# Shaping a nanobody against a Dokdonia STAS domain protein

The starting design is a nanobody that sets its three binding loops, CDR1, CDR2 and CDR3, against a STAS domain-containing protein from Dokdonia, covering a strand and nearby helices and loops.

Target sequence: MALQILECNGTFYITGKINSRTSNSFLTHFTHVLRKHEDEALTINIDKVSEIDRTGVETFKKLHTTATENQKEFSITGYGCKDIYYEFSYHKAA

Starting design: DVQLQESGGGLVQAGGSLRLSCAASGSFRDFSIFGWWRQAPGKEREFVARIFTTGHTTLADSVKGRFTISIDSAENTLALQMNRLKPEDTAVYYCFAKHILRYWGQGTQVTVSS

Co-folded model of the target and the binder:
């Protein structure tokens, strides 16, 4: 199933799965958004994302890196696949 | 968790200056973006300024030329120098630190009297 992407008020709403089958398309799309838009931030809402696997997590990390290189903020909002927030939480290393 | 604490807020006459500071309990090296947002009564929180660890800064149009953002990574402090303050700058100012997730301070009140 392809990802559905809807922009509303500057936030991009994703429906579907972010995994090995969709991650290249997802990354290509948002890399283009980061380069074309005048906005200084990219916000992605994951309320309707049903799956984010490890490939999906790595894709979000790549988007953050790409956004920083283009002097833009990348943010995730919503309560979809909550496990992704643990991957990005601040932790003091033991 | 990181804890952020703002300081330097207060009451100032229009045309005056204030310098806000933000200190972190953790290390700034774990984050890539720092900045300030503000919230006036009855309004949504609005962007004021950000600084990337690469050195790039961005300021809101309403504060360009008046505000300067800076960071001291050795001291784990973020600063906002606010000059030529206007009554419209009255708000609670929140610092933030961010990698992908954003962490907020508690806020400090800035009141600019006419």

All structures and binding outcomes here are computed; none is measured. Residues are numbered sequentially along each chain, not by an antibody scheme.

In CDR3, Ile100 nestles among target His64, Phe74, Ile76 and Phe88. Binder Arg50 and Arg102 form salt bridges with target Glu73, and Arg50 also reaches target Glu40. CDR2 covers target Gln71, while CDR1 and binder Tyr103 gather around target Tyr90. Each round makes substitutions in the best design so far.

## The Tyr90 loop and the CDR3 contacts

Round 1 changes glycine 26 to arginine and leucine 101 to methionine. The predicted effect on binding is a reduction. Gly26 only grazes the target, whereas Leu101 rests on target Tyr85, Phe88 and Ser89. The variant cannot be placed reliably, so either change could be responsible.

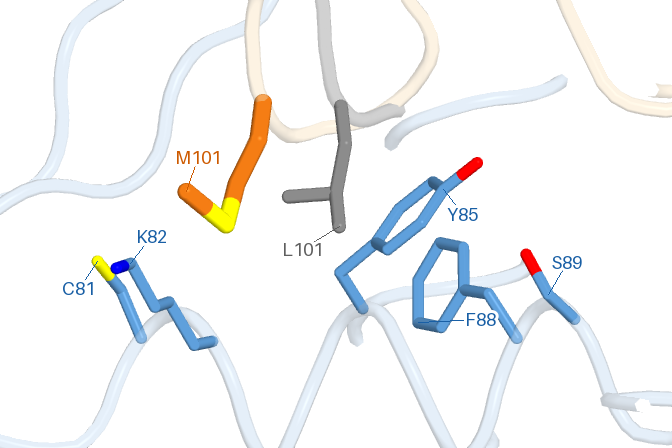
Leucine 101 to methionine near target Tyr85, Phe88 and Ser89, with the old side chain gray, the new one orange and the target residues blue. The close-ups each come from a single predicted structure, whose polar contacts are dashed; the text counts only contacts that most of the models share.

Under round 2's substitutions, aspartate 30 to asparagine and phenylalanine 31 to isoleucine, modelled binding is worse. Both original residues touch target Tyr90, and Asp30 hydrogen-bonds to it. That patch may be disturbed, though the new arrangement is uncertain.

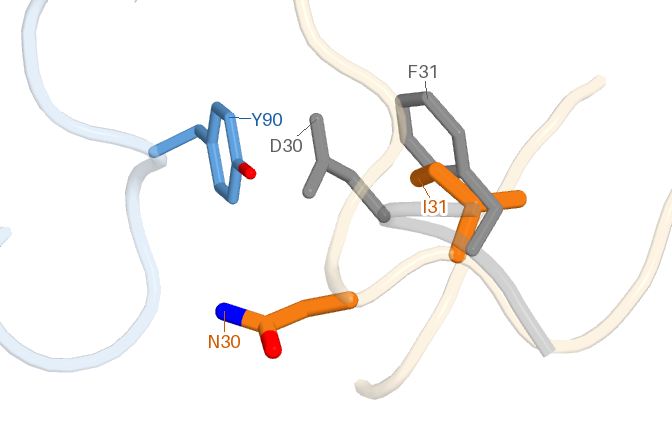
Aspartate 30 to asparagine and phenylalanine 31 to isoleucine beside target Tyr90.

Carrying lysine 98 to valine, the round 3 nanobody is expected to be a weaker binder. Lys98 lies along target Glu73 and hydrogen-bonds to the backbone of target Phe74. Valine's contacts are unresolved, but it may be too short to reach this strand.

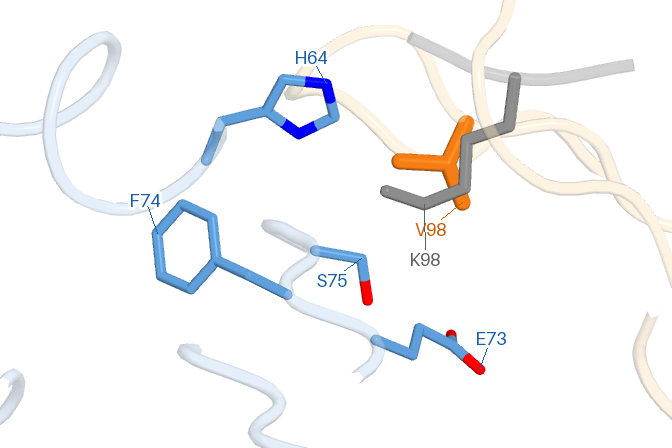
Lysine 98 to valine near target Glu73, Phe74 and Ser75.

With phenylalanine 96 to asparagine and isoleucine 100 to valine in round 4, the target is predicted to be engaged less well. Phe96 makes no lasting target contact but may support the loop, and valine offers less bulk to Ile100's hydrophobic pocket. No dependable structure separates these possibilities.

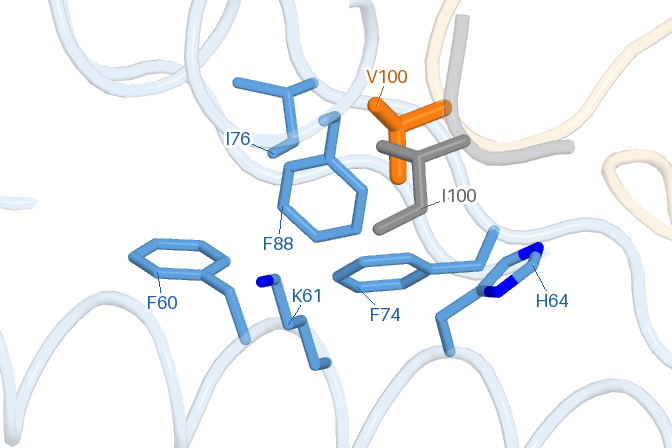
Isoleucine 100 to valine among target His64, Phe74, Ile76 and Phe88.

Round 5, phenylalanine 31 to tyrosine, amounts to a roughly neutral change in computed binding. Tyr31 has no steady partner, and binder Val2 and Tyr103 also let go of target Tyr90, suggesting that these particular contacts are dispensable. The substitution is not kept.

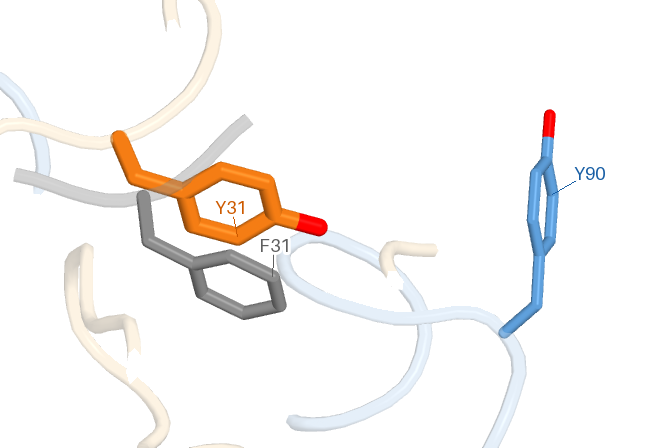
Phenylalanine 31 to tyrosine beside target Tyr90.

In round 6, the effect of tyrosine 103 to arginine is a reduction in predicted binding. Tyr103 leans on target Tyr90 and hydrogen-bonds to its backbone; where arginine sits is unclear. Round 5 loses those contacts harmlessly, so they do not explain this result alone.

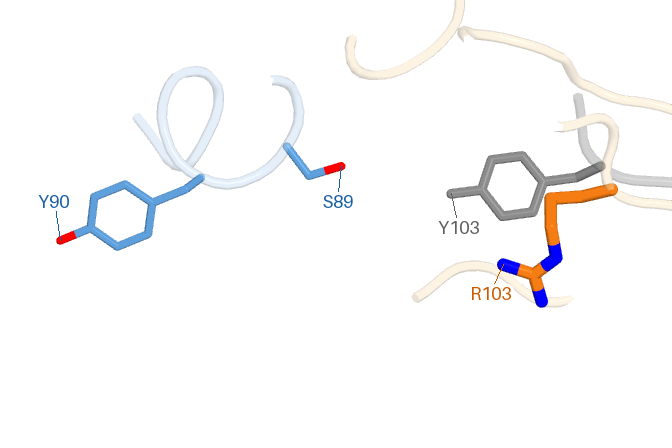
Tyrosine 103 to arginine near target Ser89 and Tyr90.

Under isoleucine 100 to leucine, in round 7, computed binding is worse. No trustworthy placement emerges. The two residues match in size and differ in branching, so the pocket at target Phe74, Ile76 and Phe88 appears sensitive to shape.

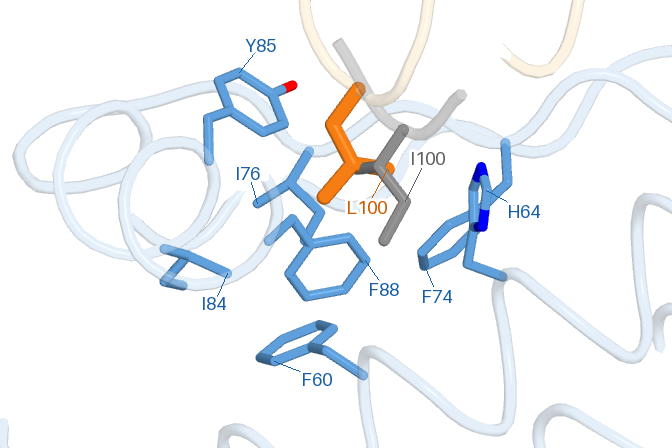
Isoleucine 100 to leucine among target Phe60, Phe74, Ile76 and Phe88.

## CDR2 and the acidic patch

Carrying serine 27 to valine, phenylalanine 52 to tyrosine and tyrosine 103 to phenylalanine, the round 8 design is predicted to bind more weakly. A hydroxyl joins the ring facing target Thr68, Gln71 and Lys72, another leaves the ring at target Tyr90, and the peripheral Ser27 becomes hydrophobic. Without a reliable complex, the cause stays open.

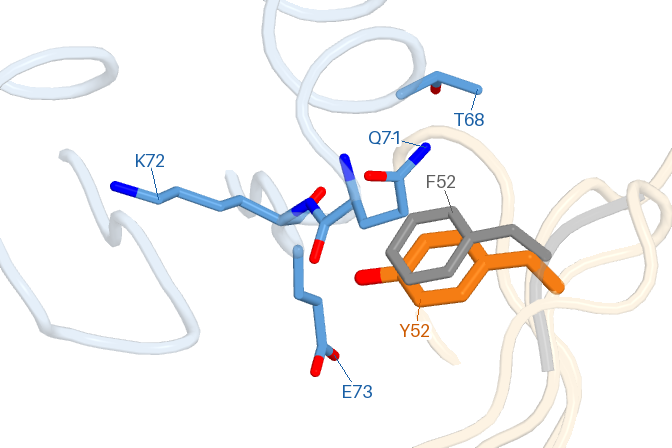
Phenylalanine 52 to tyrosine near target Thr68, Gln71 and Lys72.

Round 9 changes serine 32 to aspartate, arginine 50 to tyrosine and histidine 99 to asparagine. With these in place, modelled engagement is far worse. Ser32 and His99 originally contact target His64, and Arg50 pairs with target Glu40 and Glu73. The new geometry is unsettled, but removing positive charge and adding negative charge plausibly suits these glutamates poorly.

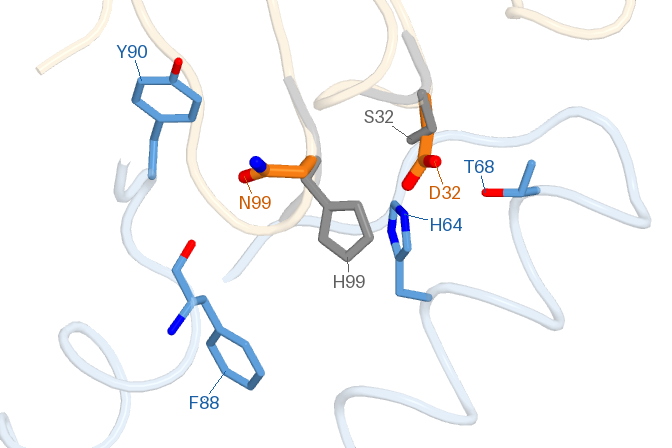
Histidine 99 to asparagine and serine 32 to aspartate, overlaid on the earlier pose near target His64 and Thr68.

Round 10 combines phenylalanine 52 to methionine, leucine 101 to isoleucine and arginine 102 to asparagine: a large predicted setback. Neutral asparagine cannot keep the salt bridge to target Glu73, and methionine offers no flat ring to target Gln71 and Lys72. Either loss could matter, though the variant's contacts are unknown. The starting design remains the best so far.

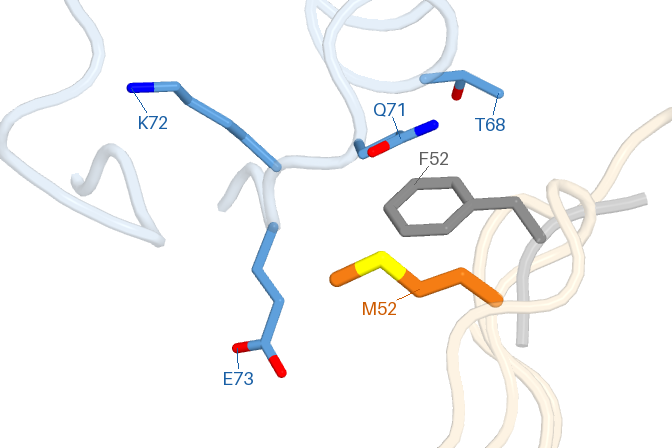
Phenylalanine 52 to methionine near target Thr68, Gln71 and Lys72.

## The strand and its neighbouring pocket

Round 11 changes histidine 56 to phenylalanine and lysine 98 to leucine. The predicted effect is a large improvement, and both are carried forward. Phe56 touches target Gln71, as histidine does. Leu98 gives up the hydrogen bond to target Phe74 but lies across target Glu73 and Ser75. Binder Ile100 gains a backbone-to-backbone hydrogen bond with target Ile76, while binder Thr58 loses its bond to target Glu40. Leucine, longer than round 3's valine, may seat CDR3 better along the strand, although neither substitution is tested alone.

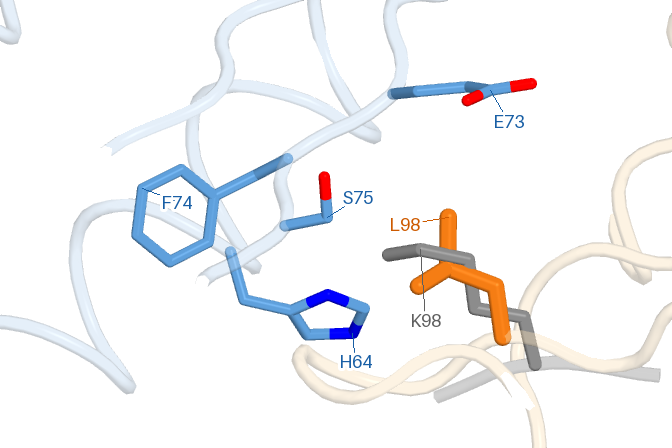
Lysine 98 to leucine near target Glu73, Phe74 and Ser75.

Under isoleucine 100 to tyrosine, in round 12, modelled binding is better, giving a new best design so far. Tyr100 keeps isoleucine's pocket contacts and backbone bond and extends to target Lys61, while binder Phe52 slips off target Thr68. The larger ring probably fills this partly aromatic pocket more completely.

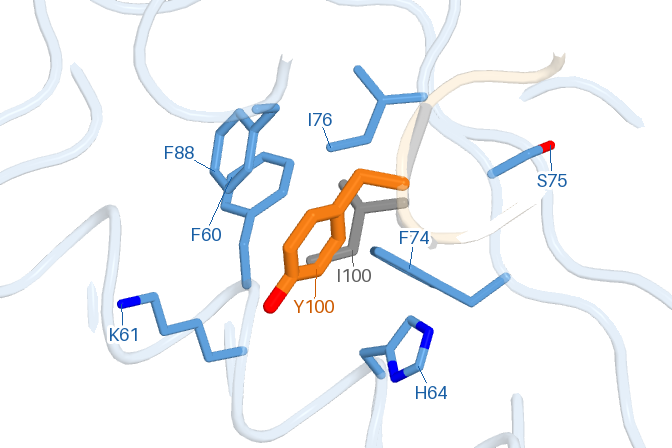
Isoleucine 100 to tyrosine among target Lys61, His64, Phe74, Ile76 and Phe88.

## The Gln71 and Tyr90 loops

Carrying phenylalanine 52 to valine and tyrosine 103 to phenylalanine, the round 13 variant is expected to bind far more weakly than the best design so far. Its position is uncertain. Valine may cover target Gln71 and Lys72 poorly, and losing the hydroxyl of binder Tyr103 may also contribute.

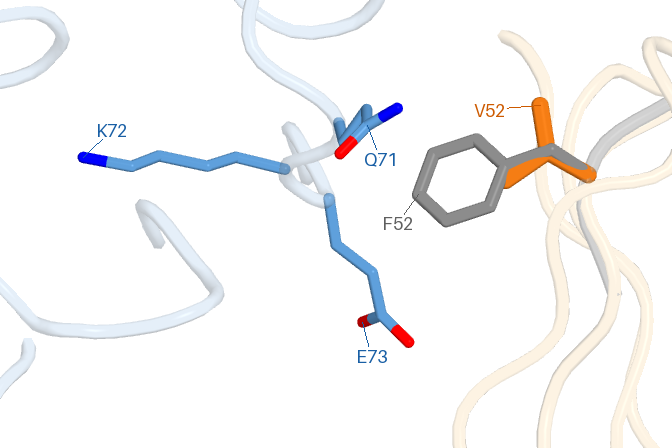
Phenylalanine 52 to valine, overlaid on the earlier pose near target Gln71, Lys72 and Glu73.

With serine 27 to glutamine and phenylalanine 52 to lysine in round 14, predicted engagement is far worse, so the round 12 design stands. Ser27 merely brushes target Tyr90, whereas lysine replaces a packed ring with a positive charge near target Lys72. Lost packing and repulsion are plausible, but no clear binding mode confirms them.

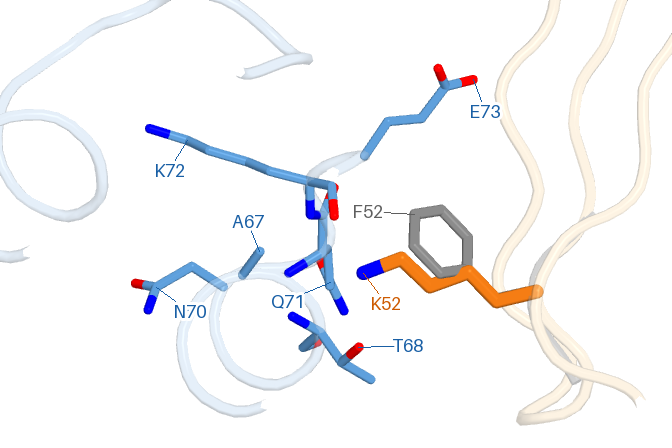
Phenylalanine 52 to lysine, overlaid on the earlier pose near target Thr68, Gln71 and Lys72.

## Around the His64 helix

Round 15 brings serine 27 to phenylalanine, phenylalanine 31 to lysine and leucine 101 to isoleucine: a computed improvement, with all three kept. Binder Phe27 and Arg29 now lie against target Tyr90 in place of binder residues 30 and 31. Lys31 instead runs along target His64, Thr65 and Thr68, with a backbone hydrogen bond to His64. Ile101 retains target Tyr85 and Ser89 but lacks the contact leucine by now makes with target Ile76.

Binder Tyr100 gains a hydrogen bond to target His64 as binder Ser32 loses its own, and binder Tyr103 loses its bond to target Tyr90. The gain may come from CDR1 spreading over both loop and helix, but no single substitution can be credited.

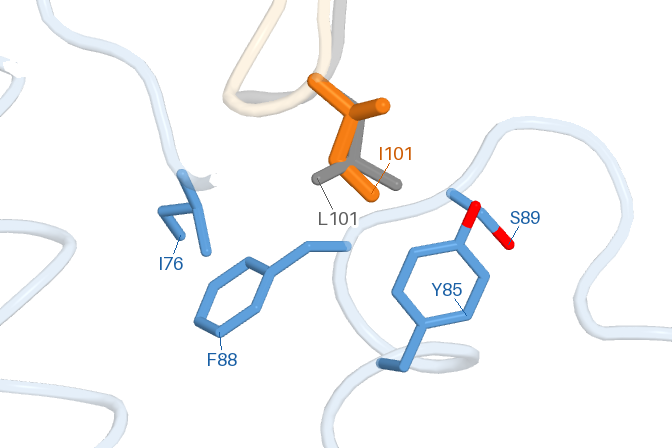
Leucine 101 to isoleucine near target Ile76, Tyr85, Phe88 and Ser89.

Round 16 changes phenylalanine 56 to histidine and tyrosine 100 to leucine. The effect is a reduction in predicted binding, and neither is kept. His56 adds a hydrogen bond to target Gln71. Leu100 keeps the backbone bond and reaches target Phe60 and Ile84 but abandons target Lys61 and His64, while binder His99 picks up target Phe88. Losing tyrosine's hold on the helix may outweigh these gains, in keeping with leucine's showing in round 7, though His56 may share the cost.

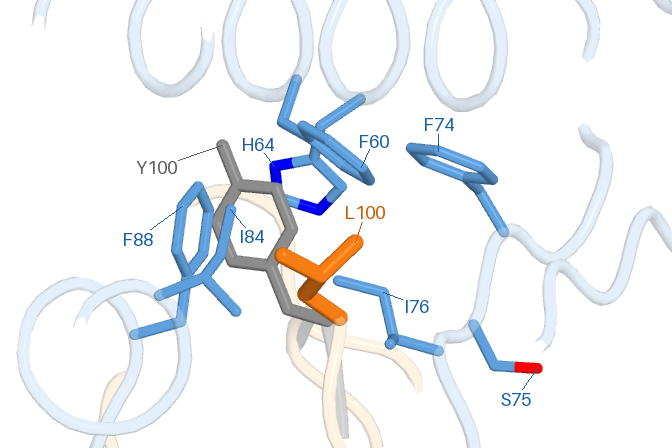
Tyrosine 100 to leucine among target Phe60, His64, Phe74, Ile76 and Ile84.

## The whole interface

The round 15 design is the best overall, predicted to bind far better than the start. It carries Phe27, Lys31, Phe56, Leu98, Tyr100 and Ile101.

Final design: DVQLQESGGGLVQAGGSLRLSCAASGFFRDKSIFGWWRQAPGKEREFVARIFTTGFTTLADSVKGRFTISIDSAENTLALQMNRLKPEDTAVYYCFALHYIRYWGQGTQVTVSS

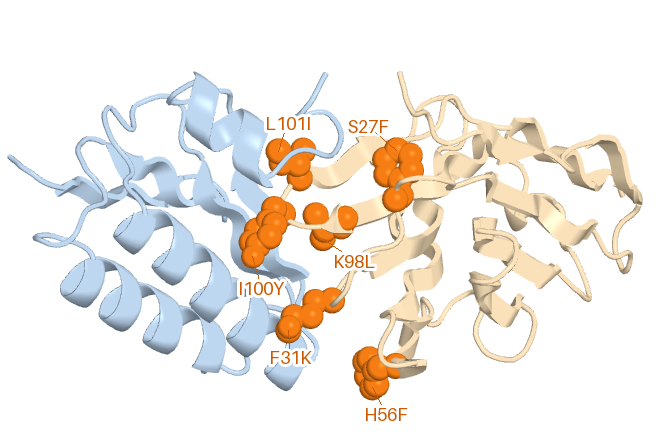
The final complex, with the target pale blue, the binder pale orange and side chains that differ from the start as orange spheres.

The predictions favor a CDR3 seated along the target strand. At binder position 100 they prefer tyrosine, which spans the hydrophobic pocket and reaches target Lys61 and His64; it is the only gain shown by a lone substitution. Leucine at 98 with phenylalanine at 56 is favored as a pair. So is the combination of an aromatic residue at 27 against target Tyr90, lysine at 31 along the helix and isoleucine at 101.

They also favor keeping binder Arg50 and Arg102 opposite the target glutamates, and binder Phe52 against target Gln71 and Lys72, although these are only ever replaced alongside other residues. The binder choices to avoid are valine at 98, leucine at 100, arginine at 103 and, less certainly, valine at 100 or any replacement that strips those arginine charges or alters the ring at 52.